User: The target is a cyanobacterial tetratricopeptide repeat protein: MYNDRGLAQFNLQNYEGAIADFSLAIRLNANDARAYYNRGCACQKHGDEHNAIHDFTQSLRLNPVNVAAYVNRGLARYQLGYQQAAIADLQQAAQGYLHQGETAACHKLLKLLQIQRDTTEWQIASIDA

The starting nanobody is: QVQLQESGGGLVQPGGSLRLSCAASGSITDDDDVGWYRQAPGKQREPVAISEIGGETDYAEPVKGRFTISRDNAQNKVYLQMNSLKPEDTAVYYCWLLNFVSRKKSWGQGTQVTVSS

Predicted structure:
Amino acid sequence: MYNDRGLAQFNLQNYEGAIADFSLAIRLNANDARAYYNRGCACQKHGDEHNAIHDFTQSLRLNPVNVAAYVNRGLARYQLGYQQAAIADLQQAAQGYLHQGETAACHKLLKLLQIQRDTTEWQIASIDA
Amino acid sequence: QVQLQESGGGLVQPGGSLRLSCAASGSITDDDDVGWYRQAPGKQREPVAISEIGGETDYAEPVKGRFTISRDNAQNKVYLQMNSLKPEDTAVYYCWLLNFVSRKKSWGQGTQVTVSS
Repeated sequence: MYNDRGLAQFNLQNYEGAIADFSLAIRLNANDARAYYNRGCACQKHGDEHNAIHDFTQSLRLNPVNVAAYVNRGLARYQLGYQQAAIADLQQAAQGYLHQGETAACHKLLKLLQIQRDTTEWQIASIDA
Repeated sequence: QVQLQESGGGLVQPGGSLRLSCAASGSITDDDDVGWYRQAPGKQREPVAISEIGGETDYAEPVKGRFTISRDNAQNKVYLQMNSLKPEDTAVYYCWLLNFVSRKKSWGQGTQVTVSS
């Protein structure tokens, strides 16, 4: 119910409304890893990287194999300047893509990590959720 | 809203150590994120250390290996142990908390750390 409404709000780019709806979903079921992940995405789009990281971390405690959560948390950590934690998350995501047979996504992510090591400029990649 | 108050700052020689303390007016739980930022004169406030939900810690590259964040939730305190201090560590250090339930960020007033001969 609130997850579906939150997703509709997110797709309309009403990130404040999406956050509110996902927060209601979490209040009704505090073990809903998907609701934490979705709220993290909405927070990240809204520019709230600290709340995004917090939500992705809770989502990963409940569902440790969510590759998209590692990707998005890594990007949020990068934006805050926690480069080593960001790299660790993105490496975990690359391993997850490989286990899922998503070799193109894995190689793209590993190439992005290589570029960061070879330059001082981090390129923010668009990553499919 | 939780109020935060830092202490333990001061003047220290290069190579020295300081331990910053941050007292919270309310409860800190394992679900809250806590951390430290610093601001040098004429510069933007920058991250120093974080202790995230689940107990994971991380540090900004200039302080990694020298600084250690810890917390004592029973005492509602956050600490920053600062070893091998350098002149470039001179800044006002701010304690920071993200409350899990309210989702609100709180900042302390700051404590001055000066590393100088």

How does it sit on the target?

Reply: All structures and outcomes here are predictions, not measurements. Numbering runs sequentially along each chain, not by an antibody scheme.

The nanobody covers a mostly helical surface. Its Tyr37, Trp96 and Leu98 surround target His50, while its Asp31, Asp33, Ile53 and Phe100 meet target His54. Binder Pro47, Ile50 and Asp58 rest against target Tyr82. Salt bridges join binder Glu52, Arg103 and Lys105 to target Arg77, Asp55 and Asp48, respectively.

User: Call the best design so far the template. One variant has glutamine in place of Gly54 and Glu56, neither in steady contact, and serine in place of Arg103, which touches target Arg39, Asn51 and Asp55. Is it a better binder?

Reply: No, it is predicted to be poorer, and cannot be placed reliably on the target. Losing the arginine's salt bridge may matter, but the three mutations cannot be separated.

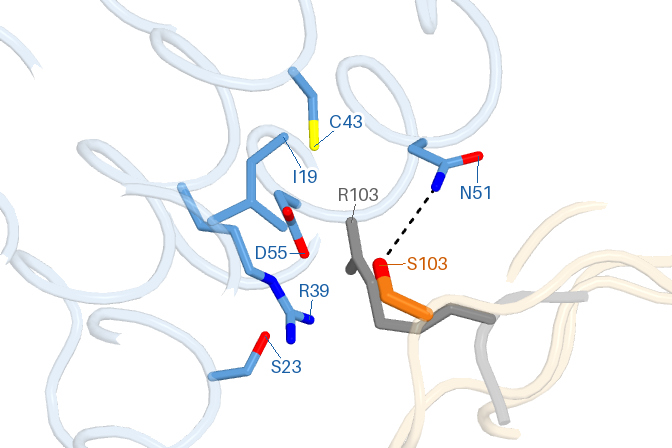
Serine (orange) in place of binder Arg103 (gray), with target residues including Arg39, Asn51 and Asp55 in blue. These views use one predicted model apiece and draw its polar contacts as dashes; the text goes by what most predictions agree on, which may be fewer bonds.

User: Would leucine in place of Asp32, a CDR1 residue with no stable contact, make the binder better?

Reply: Probably not; it looks worse. No dependable binding arrangement emerges, so contacts cannot explain why.

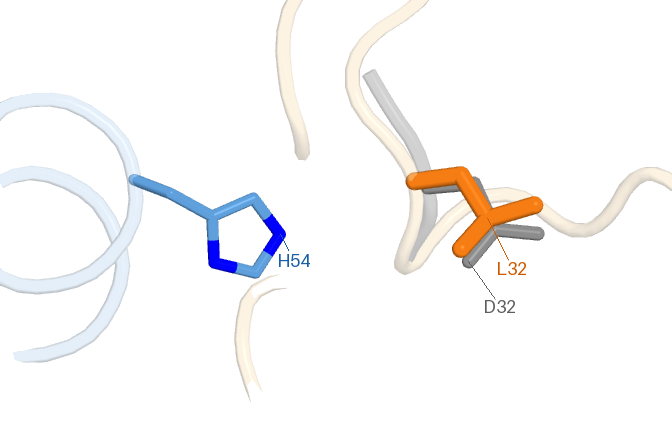
Leucine in place of binder Asp32, overlaid on the template's pose near target His54.

User: What happens to binding with histidine in place of Tyr59, which grazes target Tyr82 from CDR2?

Reply: Predicted binding stays level. Histidine grazes the same residue, so one ring may substitute for another. Binder Lys105 loses its salt bridge to target Asp48 at no apparent cost.

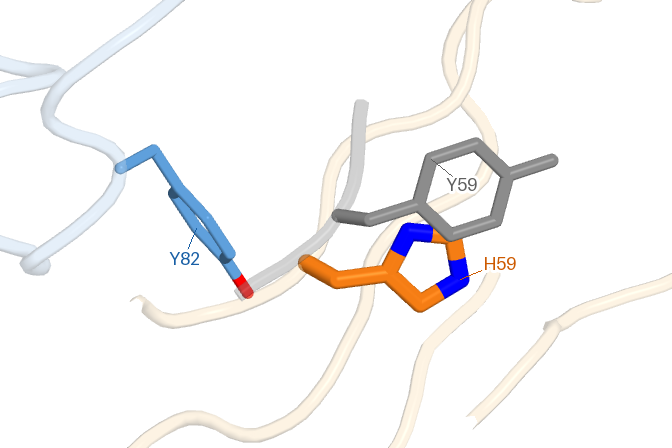
Histidine in place of binder Tyr59, beside target Tyr82.

User: Ile50 in CDR2 leans on target Tyr82. Could methionine in its place cost the binder some grip?

Reply: No, the modelled grip tightens greatly, and this variant becomes the template. Met50 keeps that contact and also reaches target Ile53, suggesting that its longer, flexible chain fills a hydrophobic gap. Binder Glu52 gains a hydrogen bond to target Thr57, and binder Asp58 trades its hydrogen bond to target Ala85 for a salt bridge with Arg77.

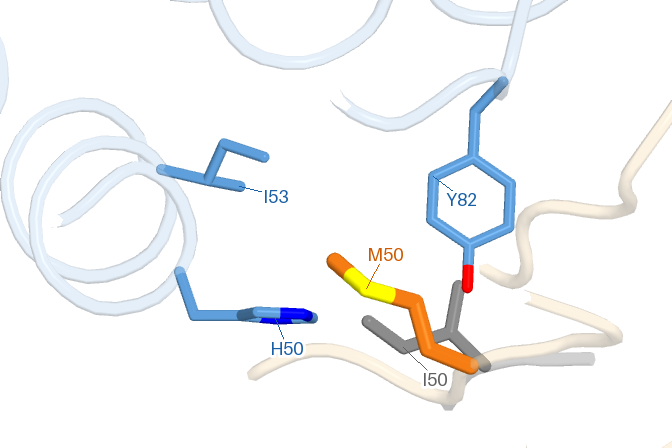
Methionine in place of binder Ile50, among target His50, Ile53 and Tyr82.

User: How would you describe the impact of asparagine in place of Asp33, which lies against target His54 from CDR1?

Reply: Negligible, by prediction. Asparagine keeps the contact, though binder Asp58 loses its bridge to target Arg77. Removing the charge alone seems to offer little.

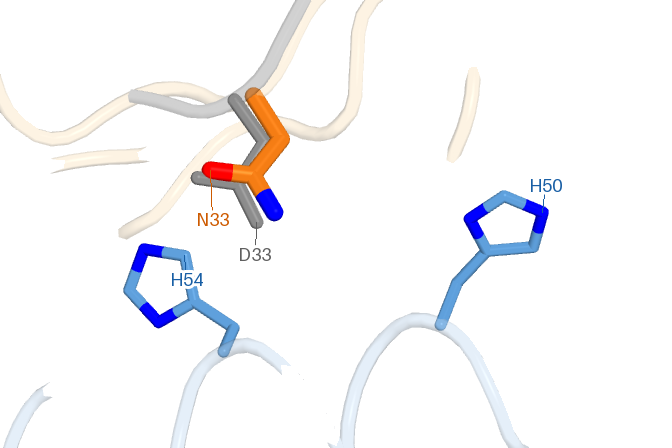
Asparagine in place of binder Asp33, near target His50 and His54.

User: How's binding affected by glutamine in place of that same Asp33?

Reply: Positively, the predictions say, and Gln33 joins the template. It hydrogen-bonds to both the backbone and side chain of target His50. Since asparagine brings no gain, glutamine's extra reach probably matters. Elsewhere, binder Glu56 gains a salt bridge to target Arg73, while binder Glu52 loses its own to Arg77.

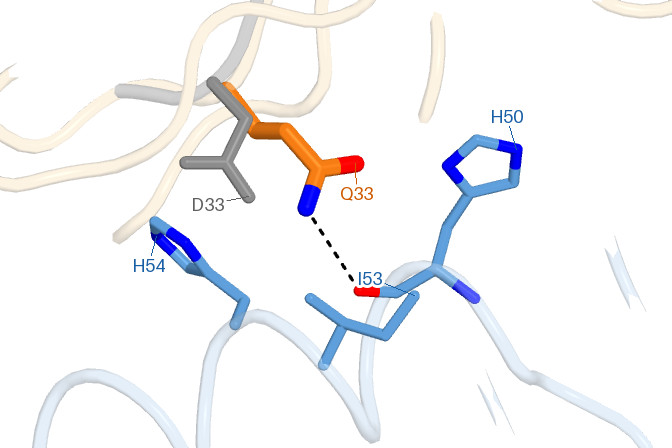
Glutamine in place of binder Asp33, near target His50, Ile53 and His54.

User: Binder Asp32 now brushes target His54. Is a variant with leucine in its place better than this template?

Reply: No, it is expected to bind more poorly. Leu32 finds no lasting partner, and binder Phe100 loses a contact with target Tyr36. The cause is unclear.

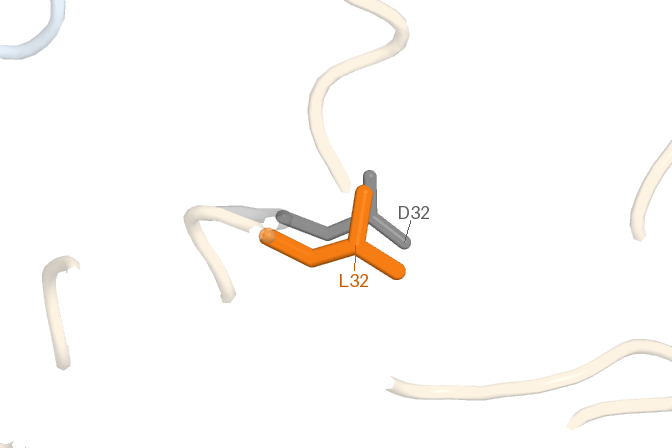
Leucine in place of binder Asp32, with no target residue close enough to draw.

User: Glu56 in CDR2 pairs with target Arg73 and Arg77. Would proline in its place make the binder better?

Reply: Probably not; the prediction is far worse. Proline touches target Arg77 but cannot form salt bridges. It may also distort the loop, since binder Ile53 comes away from target His54 and Thr57.

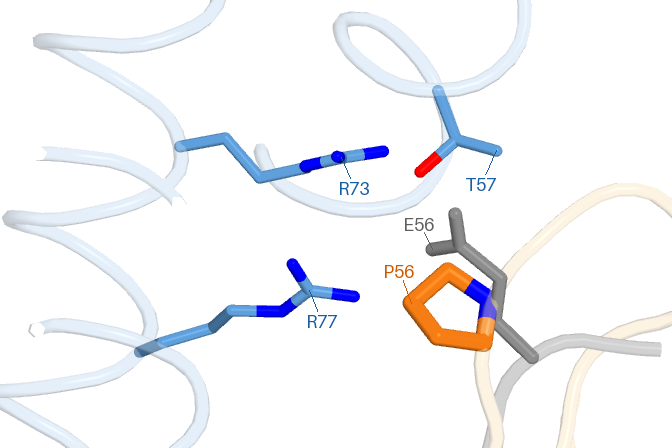
Proline in place of binder Glu56, near target Thr57, Arg73 and Arg77.

User: What happens with arginine in place of Tyr59, at the edge of target Tyr82?

Reply: Computed binding deteriorates. Arginine has the same marginal contact, but binder Glu61 loses its hydrogen bond and packing with target Gln84. Perhaps the ring helps position the neighbouring stretch of the binder.

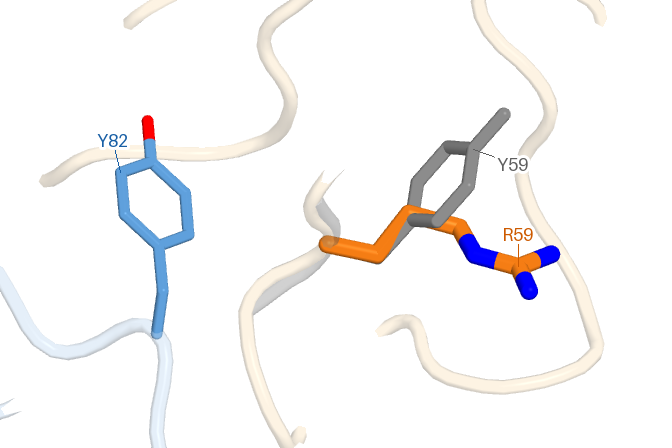
Arginine in place of binder Tyr59, beside target Tyr82.

User: Arg103 in CDR3 lies against target Arg39, bridges to Asp55 and has a backbone hydrogen bond to Asn51. Could proline in its place cost some grip?

Reply: Yes, the predicted grip loosens sharply, leaving no trustworthy pose. Proline has neither a positive charge nor a backbone NH, and it restricts the loop's shape. Any of these could contribute.

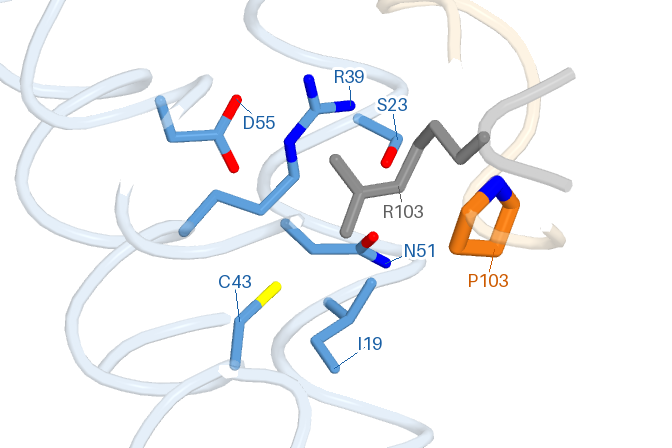
Proline in place of binder Arg103, near target Arg39, Asn51 and Asp55.

User: Met50 spans target Ile53 and Tyr82. What is the impact of putting isoleucine back in its place?

Reply: Strongly negative, as modelled. Isoleucine keeps target Tyr82 but misses Ile53, and binder Glu56, Phe100 and Arg103 each lose a contact. The reversal supports the idea that methionine's reach matters.

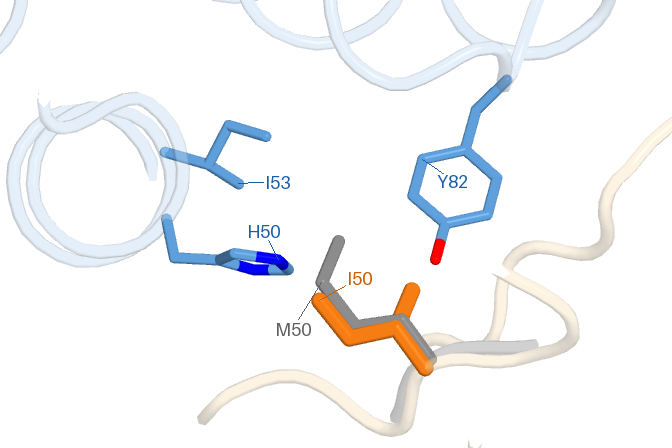
Isoleucine in place of binder Met50, among target His50, Ile53 and Tyr82.

User: How's binding affected by aspartate in place of Glu52, a CDR2 residue that hydrogen-bonds to target His54 and rests on it and Thr57?

Reply: It isn't, really, in the predictions, so Glu52 stays. The shorter acid gives up the packing but retains the hydrogen bond, which may be enough. Binder Glu56 also loses its bridge to target Arg73.

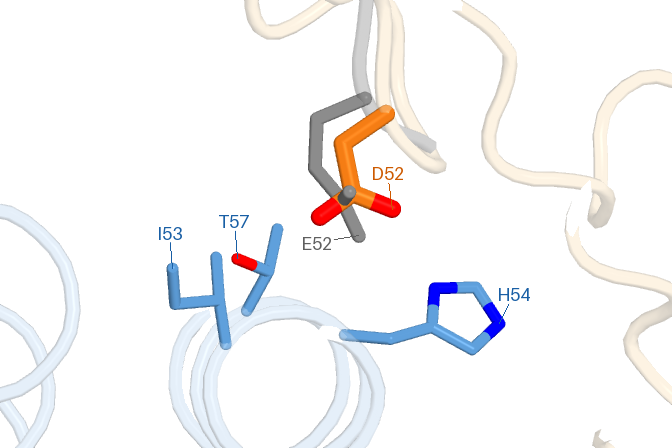
Aspartate in place of binder Glu52, near target Ile53, His54 and Thr57.

User: Take leucine in place of both Asp32 and Ile53, with proline in place of Phe100. On the target, the aspartate skims His54, the isoleucine meets His54, Thr57 and Arg61, and the phenylalanine meets Tyr36 and His54. Is this variant better than the template?

Reply: Yes, it is predicted to be the better binder, and all three mutations carry forward. Leu53 in CDR2 keeps its predecessor's contacts and adds target Gln58. Leu32 only skims target His54, and Pro100 in CDR3 has no steady partner. Leu53 may fit the helix better, or proline may stiffen CDR3, but no single mutation can be credited.

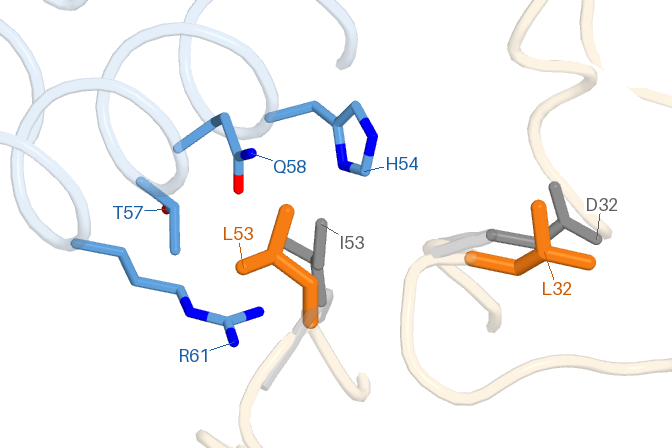
Leucines in place of binder Ile53 and Asp32, with target His54, Thr57, Gln58 and Arg61.

User: What happens with proline in place of Glu56, glutamate in place of Val101 and isoleucine in place of Lys105? The first position pairs with target Arg73 and Arg77, the second has no regular contact, and the third just reaches target His50.

Reply: Binding is expected to deteriorate. In CDR3, Ile105 settles against target His50 and Glu101 finds no partner. Pro56 touches target Arg77 without either salt bridge, and binder Leu53 leaves target Thr57, Gln58 and Arg61. These CDR2 losses plausibly outweigh any gain.

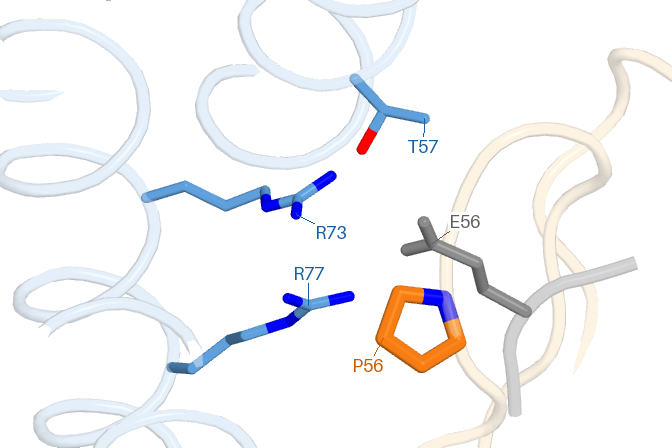
Proline in place of binder Glu56 in the combined variant, near target Thr57, Arg73 and Arg77.

User: Could proline in place of Glu56, the partner of those two arginines, cost grip by itself?

Reply: Yes, the computed grip loosens. Proline again merely rests on target Arg77, while binder Met50 loses target Ile53 and binder Leu53 loses target Gln58. It hurts without the other two mutations, probably through lost charge pairing and altered loop shape.

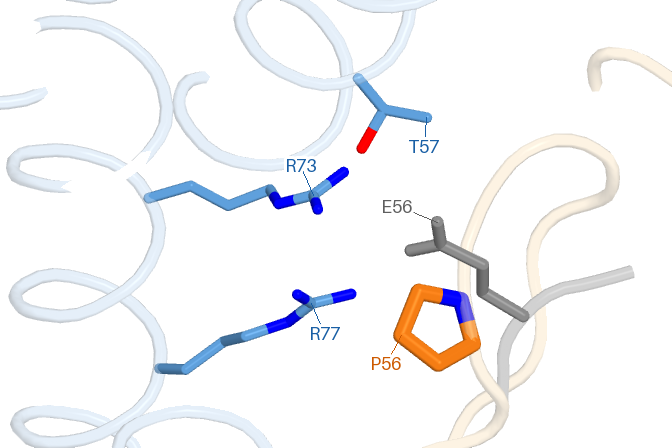
Proline alone in place of binder Glu56, near target Thr57, Arg73 and Arg77.

User: How would you describe the impact of glutamine in place of Leu53, aspartate in place of Glu56 and methionine in place of Arg103? On the target, these now engage the helix from His54 to Arg61, the arginine pair, and Arg39, Asn51 and Asp55, respectively.

Reply: Negative, by prediction. Gln53 hydrogen-bonds to target His54 and keeps Thr57, but misses Gln58 and Arg61. Asp56 scarcely reaches target Arg77, suggesting that charge needs length too. Met103 keeps target Arg39 and Asn51 and adds Ile19, but cannot bridge to Asp55. Any of these losses could be responsible.

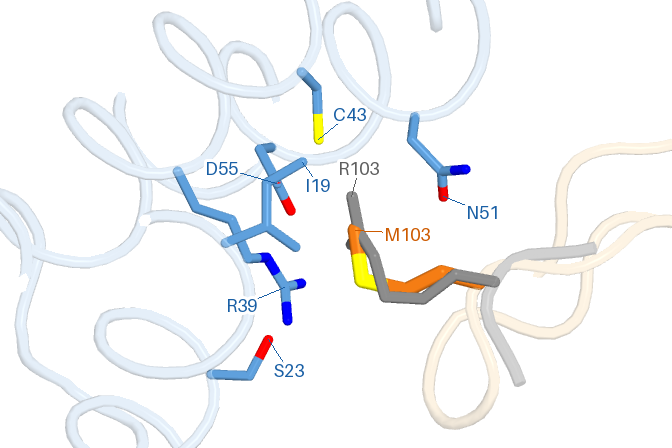
Methionine in place of binder Arg103, near target Ile19, Arg39, Asn51 and Asp55.

User: How's binding affected by leucine in place of Gln33, glutamine in place of Glu56 and tyrosine in place of Leu98? Their present target partners are His50, the arginine pair, and Asn51 with His54, respectively.

Reply: Very negatively, as modelled. Leu33 lies against target His50 and His54 without glutamine's hydrogen bonds. Gln56 only brushes target Arg77 and Ala85. Tyr98 in CDR3 hydrogen-bonds to target Asn51 but leaves His54. Lost polar pairing is a plausible cause, though each mutation's share is unknown.

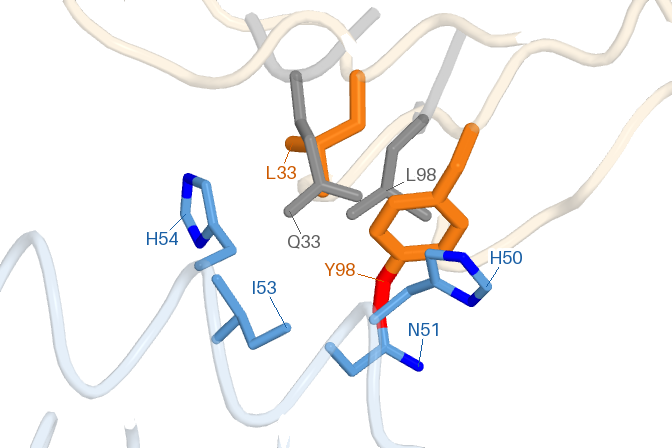
Tyrosine in place of binder Leu98 and leucine in place of Gln33, with target His50, Asn51, Ile53 and His54.

User: Would alanine in place of Tyr59, which lightly touches target Gly81 and Tyr82, make the binder better?

Reply: Probably not; predicted binding is worse. Alanine still grazes target Tyr82, and binder Ala60 and Glu61 gain contacts with that loop. However, binder Met50 loses target Ile53 and binder Glu52 loses contacts with target His54, hinting that the ring supports CDR2's position.

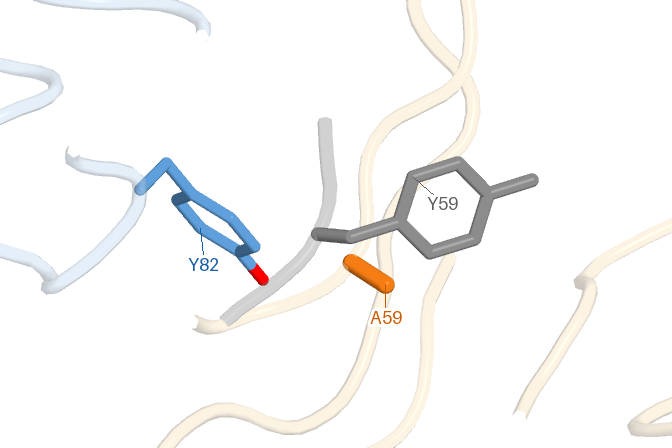
Alanine in place of binder Tyr59, beside target Tyr82.

User: Which design is best overall?

Reply: The template carrying Leu32, Gln33, Met50, Leu53 and Pro100 has a confidently modelled interface and is predicted to bind far better than the start. Its sequence is: QVQLQESGGGLVQPGGSLRLSCAASGSITDDLQVGWYRQAPGKQREPVAMSELGGETDYAEPVKGRFTISRDNAQNKVYLQMNSLKPEDTAVYYCWLLNPVSRKKSWGQGTQVTVSS

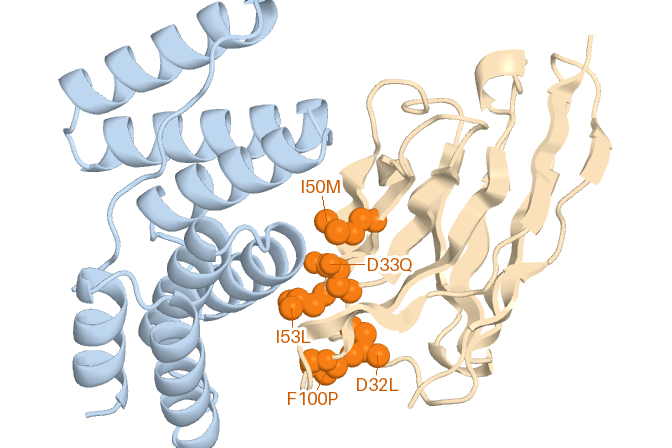
The final complex, with the target pale blue, the binder pale orange and side chains that differ from the start as orange spheres.

User: What does this target want from a binder?

Reply: The predictions favor side chains with enough reach. The clearest cases are methionine at binder position 50, spanning target Ile53 and Tyr82, and glutamine at 33, hydrogen-bonding to target His50. They also favor keeping glutamate at 56 opposite target Arg73 and Arg77, and arginine at 103 beside target Asn51 and Asp55.

Around target His54, either acid serves at binder position 52, and the best design has leucines at 53 and 98, though those positions change only in combined variants. Position 59 seems to prefer an aromatic ring despite making little contact.

The predictions argue against proline at 56 or 103, isoleucine at 50, and arginine or alanine at 59. Leucine at 32 is also unfavorable alone, even though the best design carries it.